A tryptophan, the only one in the site, lies on a helix beside a phenylalanine, forming an aromatic patch near loops that carry several acidic residues. This surface belongs to the target, a CdiI immunity protein domain-containing protein from Acinetobacter, and the binder is a nanobody.

Target sequence: MDTYLDKYGYLIGFFLGYLDILESNQDILNYFQKNSDEIHICIDEIAKLLNDNLLDWEIFSEEANIYFQSKTDFINFFNWLKAELIKISL

Starting nanobody: QVQLQESGGGLVQAGGSLRLSCAASGHTFSDYNMGWFRQAPGKEREFVGAIGADFGIISYADSVKDRFTISRDNAKNTVYLEMNNLKPEDTAVYYCAARSVRRRGSRNPEKYDYWGQGTQVTVSS

Computed backbone of the complex, before any changes:
């Protein structure tokens, strides 16, 4: 059934814990500023996600309970998040 | 100031489909997360779904997430709610609402600053 929990367990767990992701992108950054020990695992899973040529982004989104209008928006979101977490980690 | 106007409501048989539109005018549309809510007679207003201003992130209430689709067209300052496989329990007044990207609480009606007048959706059995 769900096929991504083993590979992207941190990301799926994070977004499920933030069921109401509509709070804004700023709230996500505020979380990681206060929980900086989680940044490296998050960056690592995002990098795997973005390089996964076999990823069904719609199935991943459904498992994480976050939705996007398009694959472009999905990719843009995760590229943005990775870039911001790198900034926070420096 | 943001002014919101819903359209597309009506009477439909169970199993049918409707597409609601919400046209926004006034302030910059891209500064707002948009939400859809509904209220049946004698019940509290309930969250249906929301679409974020940034990258179009979408969230749905569990009761609708496999039947309803939210989309956003920033060029037309319009948000849509596409409702499929409608059931009698979907009968309600549907409201479009705008929440500043700086405010938290997408599922909380009190966090939304601007509301449309609502459009009636009636699903007959």
């Amino acid at each position: 059934m769900d096929t991504y929990l083993d590979k992207y367990g941190y990301l799926i767990g994070f977004f499920l814990g933030y069921l109401d992701i509509l709070e804004s992108n700023q709230d996500i950054l505020n979380y990681f500023q206060k929980n900086s020990d989680e940044i490296h695992i998050c960056i690592d899973e995002i990098a795997k996600l973005l390089n996964d040529n076999l990823l069904d982004w719609e199935i991943f989104s459904e498992e994480a309970n976050i939705y996007f209008q398009s694959k472009t928006d999905f990719i843009n979101f995760f590229n943005w998040l990775k870039a911001e977490l790198i900034k926070i980690s420096l | 100031q943001v002014q919101l106007q819903e359209s597309g409501g009506g009477l439909v048989q169970a199993g049918g489909s409707l597409r609601l539109s919400c046209a926004a005018s006034g302030h910059t549309f891209s500064d707002y997360n948009m939400g859809w809510f509904r209220q049946a007679p004698g019940k509290e207003r309930e969250f249906v779904g929301a679409i974020g201003a940034d990258f179009g992130i979408i969230s749905y209430a569990d009761s609708v997430k496999d039947r309803f689709t939210i989309s956003r067209d920033n060029a037309k300052n319009t948000v849509y709610l596409e409702m499929n496989n409608l059931k009698p329990e979907d009968t309600a007044v549907y409201y479009c609402a705008a929440r500043s990207v700086r405010r938290r609480g997408s599922r909380n009606p009190e966090k939304y600053d601007y509301w449309g007048q609502g459009t009636q959706v009636t699903v007959s059995s």

Every structure and every effect on binding described here comes from computation, not from experiment. Residues are numbered sequentially along each chain, not by an antibody scheme. Each variant mutates the best nanobody so far, called the incumbent.

We begin with I51F in CDR2, where the isoleucine only grazes the target's Gln69. In this mutant, predicted binding is diminished, and the starting design stays. The variant cannot be placed reliably on the target, so its contacts offer no explanation.

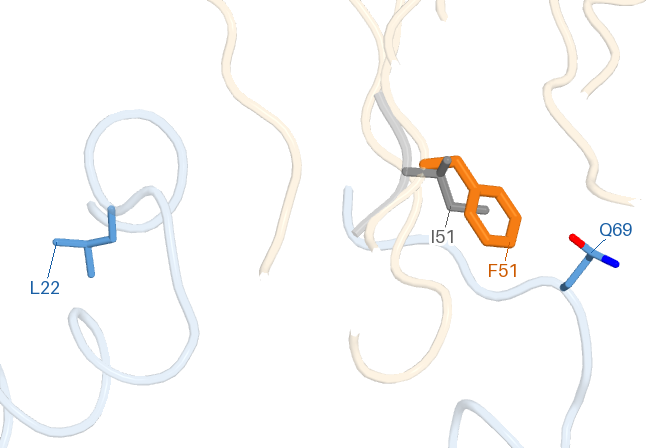
I51F near the target's Leu22 and Gln69, with the old side chain in gray, the new one in orange and target residues in blue. These views use one predicted model apiece and draw its polar contacts as dashes; the discussion ignores those that don't recur across predictions.

D54T replaces a CDR2 aspartate that brushes the target's Asn25. If it is introduced, the computed verdict is impaired binding. Again no dependable pose emerges. Since the aspartate touches so little, it may matter more for the shape of its own loop.

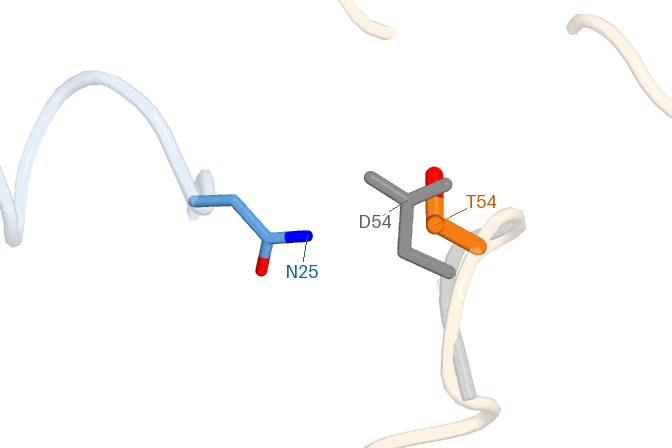
D54T beside the target's Asn25.

F55D alters the neighboring phenylalanine, whose ring rests against Asn76, Phe77 and Trp80 on the target's helix. The calculation judges this variant detrimental, and its placement is uncertain. A likely reason is that a small, charged side chain cannot cover an aromatic patch and is costly to remove from water.

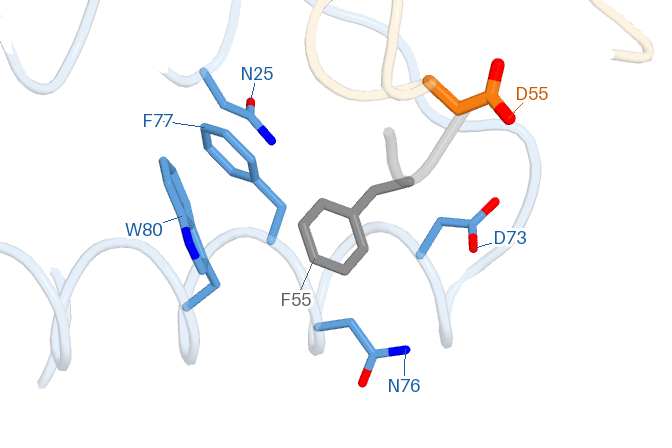
F55D with the target's Asn76, Phe77 and Trp80.

R99H/R104D changes two CDR3 arginines. Arg99 just reaches the target's Glu23, while Arg104 lies against the target's Asp27 in a salt bridge. Under this pair, the interface is predicted to become stronger, and the variant becomes the incumbent.

His99 makes no lasting contact, Asp104 sits near the like charge of the target's Asp27, and the binder's Ser106 now leans on Glu23 of the target. Trading attraction for repulsion does not explain a gain. The loop may settle differently, but neither mutation can be credited alone.

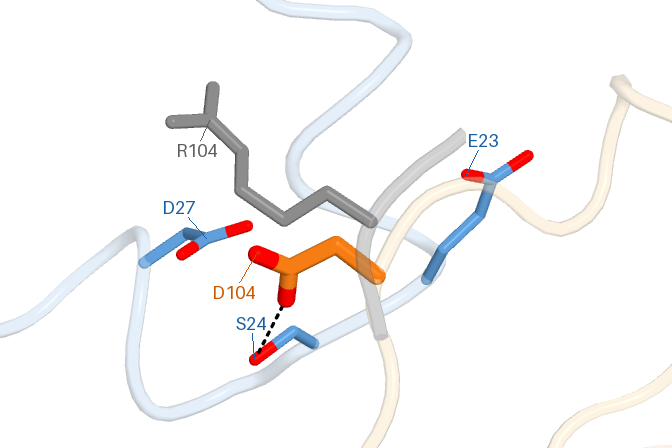
R104D with the target's Glu23, Ser24 and Asp27.

G56N adds a side chain in CDR2, where glycine only skims the target's Tyr67, Phe68 and Gln69. The modelled grip of this variant tightens greatly, and G56N is carried forward with the previous pair.

Asn56 forms a backbone-to-backbone hydrogen bond with the target's Gln69, fits against that residue and Asp73, and hydrogen-bonds to Asp73 as well. The binder's Ser106 loses its contact. Asparagine probably suits the spot because its short, neutral amide can donate a hydrogen bond to the carboxylate while letting the backbones meet.

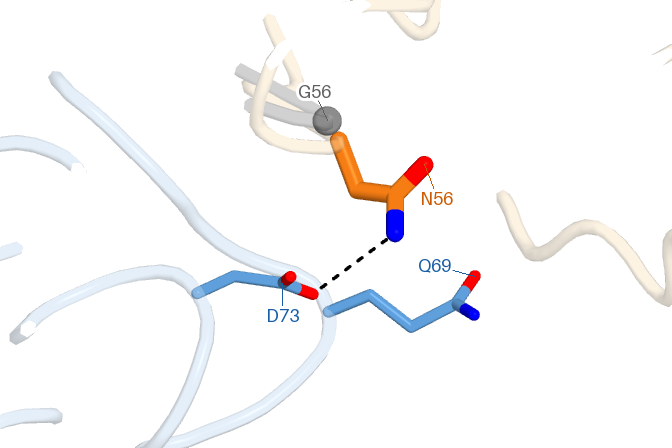
G56N with the target's Gln69 and Asp73.

N56R/R103N replaces that asparagine, with its bonds to the target's Gln69 and Asp73, and a CDR3 arginine lightly touching the target's Glu23 and Ser24. If both changes are made, the nanobody is expected to bind far worse, so the incumbent stands.

The pose shifts, Arg56 merely brushes the target's Leu19, Tyr67 and Phe68, and Asn103 finds no stable partner. Arginine may be too long for position 56 despite its complementary charge, though the second mutation could share the blame.

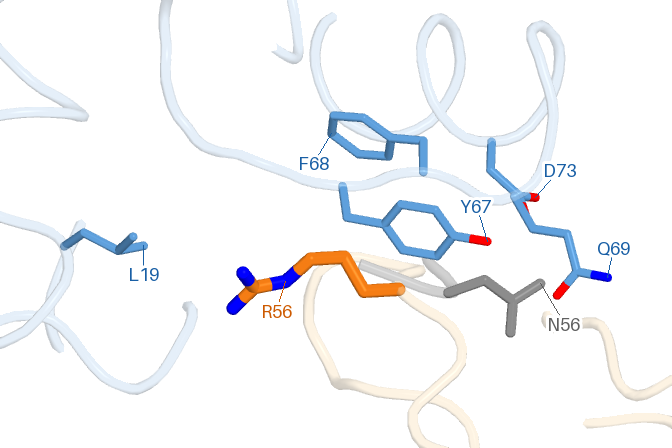
N56R with the target's Leu19, Tyr67, Phe68, Gln69 and Asp73.

I51T/R107I combines a change at Ile51, on the fringe of the target's Gln69, with removal of a CDR3 arginine that forms a salt bridge to the target's Asp20. Predicted binding of this mutant is sharply diminished. No reliable pose is found. Losing the charge pair is a plausible cause, but its effect cannot be separated from that of Thr51.

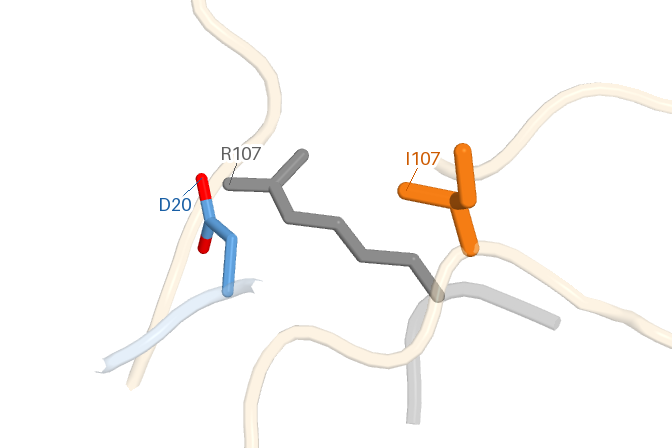
R107I near the target's Asp20, with the variant laid onto the earlier design's pose.

I51L swaps the same isoleucine, in marginal contact with the target's Gln69, for its isomer. With leucine introduced, the predicted verdict is impairment. The contact stays just as faint and does not account for the result. Taken with the other substitutions here, this suggests that isoleucine's particular size and branching help support CDR2.

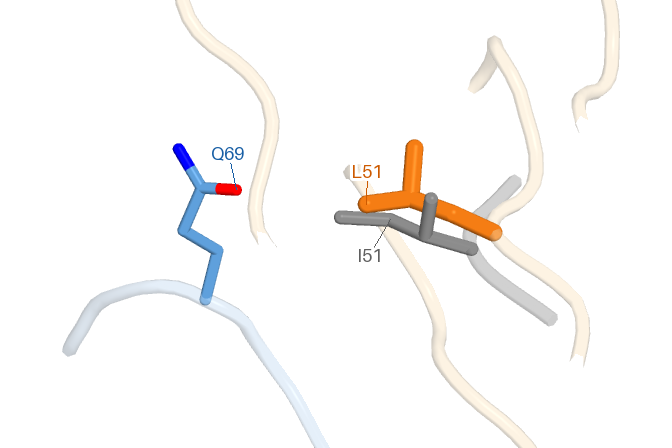
I51L beside the target's Gln69.

F55T puts a small, branched residue in place of the ring covering the target's Asn76, Phe77 and Trp80. Evaluated computationally, the variant is strongly detrimental.

The nanobody moves, leaving Thr55 against the target's Ser24 and bringing Arg107 onto the target's Leu19. The binder's Asn56 loses its hydrogen bonds to Gln69 and Asp73 across the interface. The ring therefore seems to hold its neighbors in position as well as making contacts of its own.

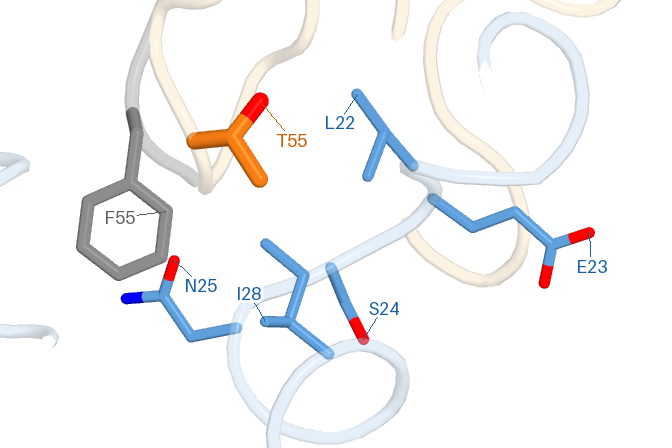
F55T near the target's Glu23, Ser24 and Asn25, with the old binder laid onto the new pose.

F55H offers the same target patch a smaller, more polar ring than phenylalanine. Under this mutation, the modelled interface becomes much weaker.

His55 still lies against the target's Asn76, Phe77 and Trp80 and adds a hydrogen bond to its Asn25, but the binder's Asn56 loses its backbone bond to the target's Gln69. Touching the same residues is evidently not enough, perhaps because histidine buries less hydrophobic surface.

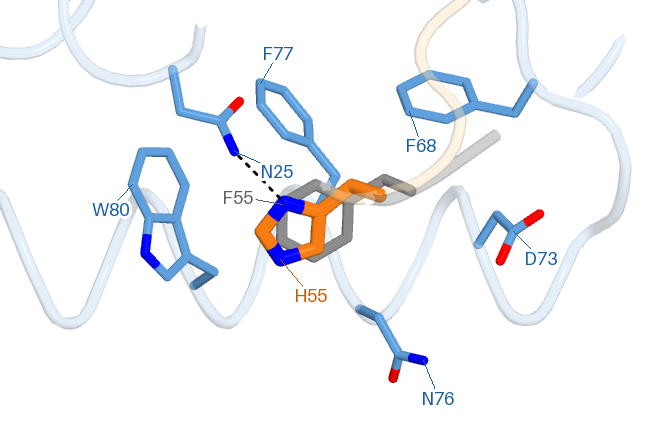
F55H with the target's Asn25, Asn76, Phe77 and Trp80.

N56D turns the amide that nestles against the target's Gln69 and Asp73 into a carboxylate of similar shape. The predicted grip of this variant loosens greatly. No trustworthy pose remains, but chemistry suggests a reason: a charged aspartate side chain cannot donate a hydrogen bond to the target's Asp73 and would repel it instead.

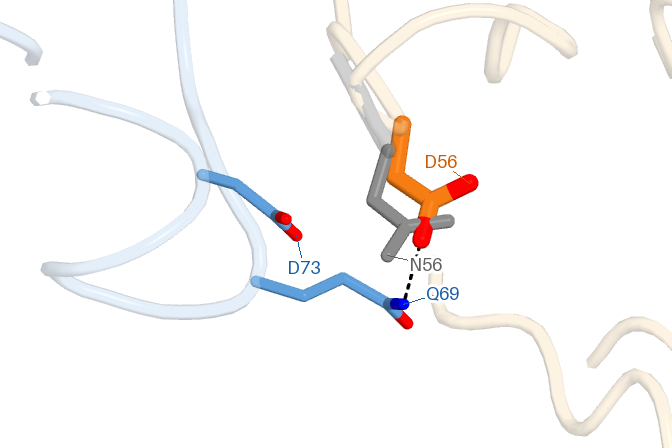
N56D with the target's Gln69 and Asp73.

D104R restores the original residue in CDR3, where the incumbent's aspartate shares a backbone-to-backbone hydrogen bond with the target's Glu23. If it is made, the nanobody is predicted to bind better. This is the new incumbent, retaining G56N and R99H.

Arg104 keeps that bond, hydrogen-bonds to the target's backbone at Leu19, Leu22 and Ser24 and to its Asn25, and rests on Leu19 and Ser24. Its broad guanidinium group is well suited to a cluster of backbone carbonyls. In the starting design this arginine paired with the target's Asp27 instead, so a residue's role can change with the mutations around it.

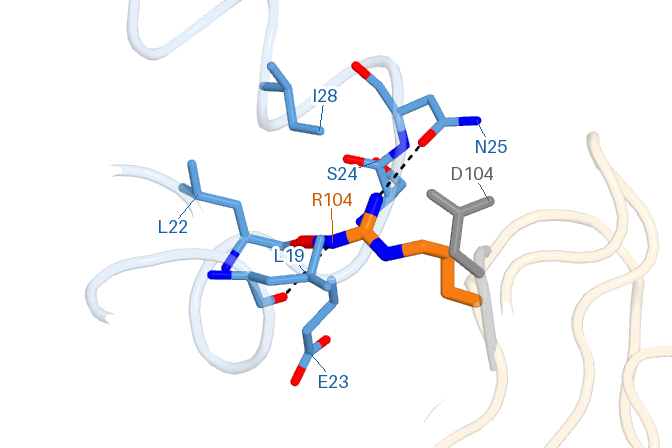
D104R with the target's Leu19, Leu22, Glu23, Ser24 and Asn25.

F55N substitutes an amide for the phenyl ring seated on the target's Asn76, Phe77 and Trp80. The mutant's computed binding is greatly diminished, and the incumbent holds.

Asn55 hydrogen-bonds to the target's Asn25 but keeps only Phe77 from the patch. The binder's Asn56 parts from the target's Gln69, while Arg104 gains packing against the target's Glu23 and loses its own bond to Asn25. As with histidine, a new polar bond apparently cannot replace hydrophobic packing.

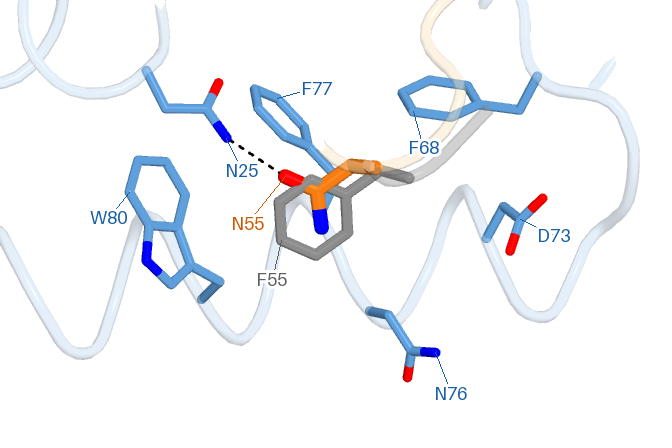
F55N with the target's Asn25, Asn76, Phe77 and Trp80.

R104H shortens the side chain that reaches the target's backbone at Leu19, Leu22 and Ser24. If histidine is introduced, the expected verdict is weaker binding. His104 contacts the target's Leu19, Glu23 and Ser24 and preserves the bonds to Glu23 and Asn25. Arginine's additional backbone bonds vanish, probably because the ring has less reach and fewer donors.

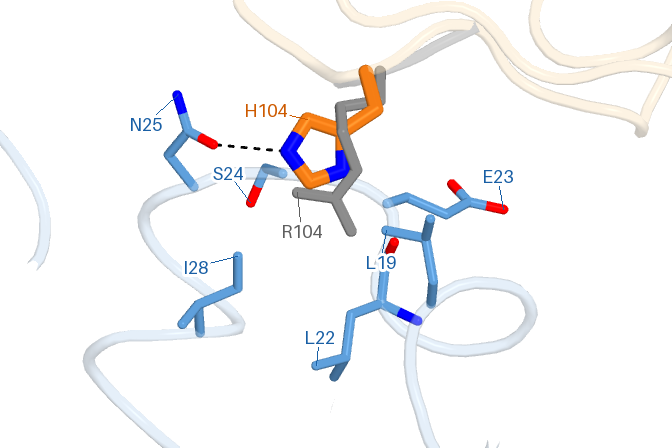
R104H with the target's Leu19, Leu22, Glu23, Ser24 and Asn25.

R104Y sets a large aromatic residue where arginine is bonded into that same stretch of target backbone. The prediction rates this variant as detrimental. Tyr104 spreads over the target's Tyr18, Glu23, Ser24, Asn25 and Ile28 and retains the bonds to Glu23 and Asn25. Broader packing seems not to repay the loss of the other backbone bonds.

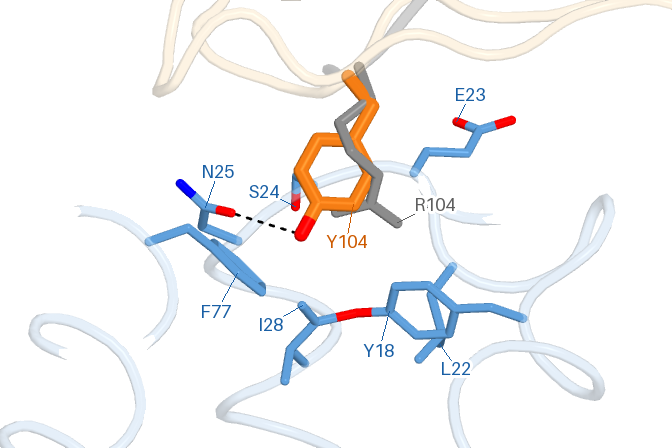
R104Y with the target's Tyr18, Glu23, Ser24, Asn25 and Ile28.

N56S/R104K makes two conservative swaps, at the asparagine bonded to the target's Gln69 and Asp73 and at the arginine engaging its segment from Leu19 to Asn25. Under these mutations, the interface is predicted to become far weaker.

Ser56 only grazes the target's Tyr67, Phe68, Gln69 and Asp73, and Lys104 simply leans on its Glu23. Both positions lose their hydrogen bonds, which suggests that geometry matters beyond polarity or charge, although each mutation's share is unknown.

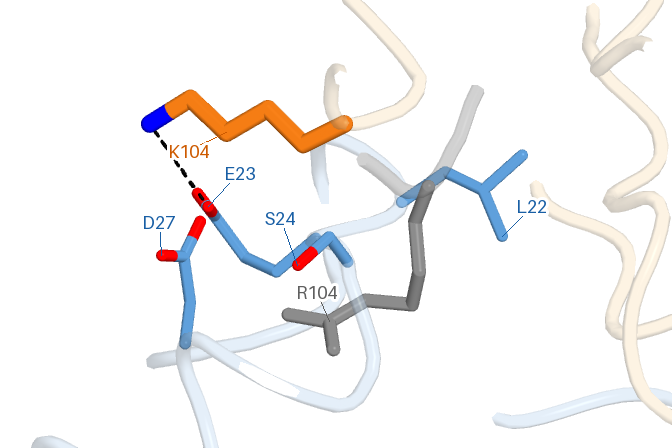
R104K with the target's Leu22, Glu23, Ser24 and Asp27, the old binder laid onto the new pose.

I57T places a smaller, polar residue where a CDR2 isoleucine fits against the target's Ile66, Phe68 and Phe77. The computed grip of this variant loosens sharply, and the incumbent remains.

Thr57 keeps the target's Ile66 and Phe68 but no longer reaches Phe77. The binder's Asp54 picks up a hydrogen bond to the target's Asn25, while Arg104 loses its own bond there and its packing on the target's Ser24. Threonine probably underfills a hydrophobic spot, with effects that spread to CDR3.

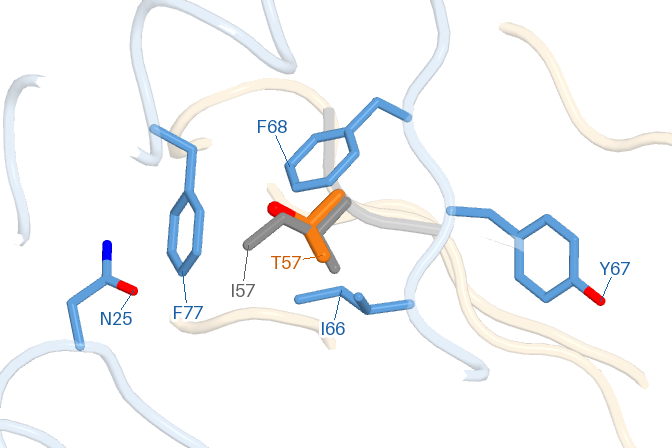
I57T with the target's Asn25, Ile66, Phe68 and Phe77.

The best design overall is G56N/R99H, with position 104 returned to arginine. It is predicted to bind far better than the starting nanobody, and its interface is modelled with confidence.

Final nanobody: QVQLQESGGGLVQAGGSLRLSCAASGHTFSDYNMGWFRQAPGKEREFVGAIGADFNIISYADSVKDRFTISRDNAKNTVYLEMNNLKPEDTAVYYCAAHSVRRRGSRNPEKYDYWGQGTQVTVSS

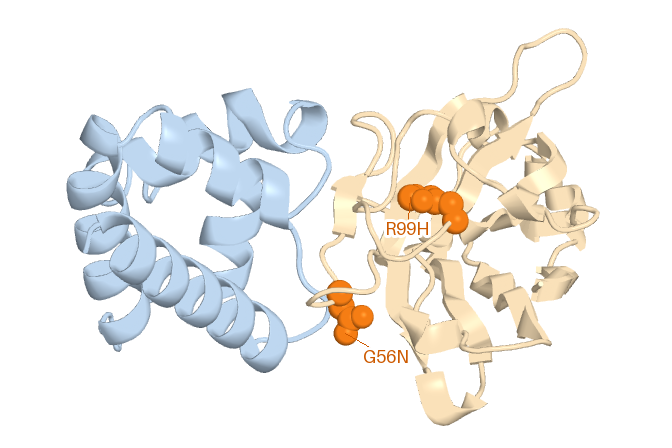
The whole final complex, with the target in pale blue, the binder in pale orange and the side chains that differ from the start as orange spheres.

For this target, the predictions favor a CDR2 that joins hydrophobic packing to backbone pairing. Phe55 covers the target's Asn76, Phe77 and Trp80, and Ile57 fills the space by its Ile66, Phe68 and Phe77. Between them, the short, neutral Asn56, the clearest single gain, bonds to the target's Gln69 backbone and Asp73. The binder's Ile58, Tyr60 and Arg72 add contacts along the target's Tyr67 to Gln69, though none was varied.

In CDR3, they favor arginine at 104, which donates hydrogen bonds to the target's backbone that histidine and tyrosine do not reproduce. The binder's Arg103 and Arg107 form salt bridges with the target's Glu23 and Asp20, respectively, but their individual worth, like that of His99, is untested.

The predictions argue against polar or charged residues at binder position 55, a carboxylate at 56 and threonine at 57. With less certainty, they also disfavor arginine or serine at 56 and lysine at 104. They favor keeping Ile51 and Asp54 as well, since the replacements tried there lower predicted binding even though these residues hardly touch the target.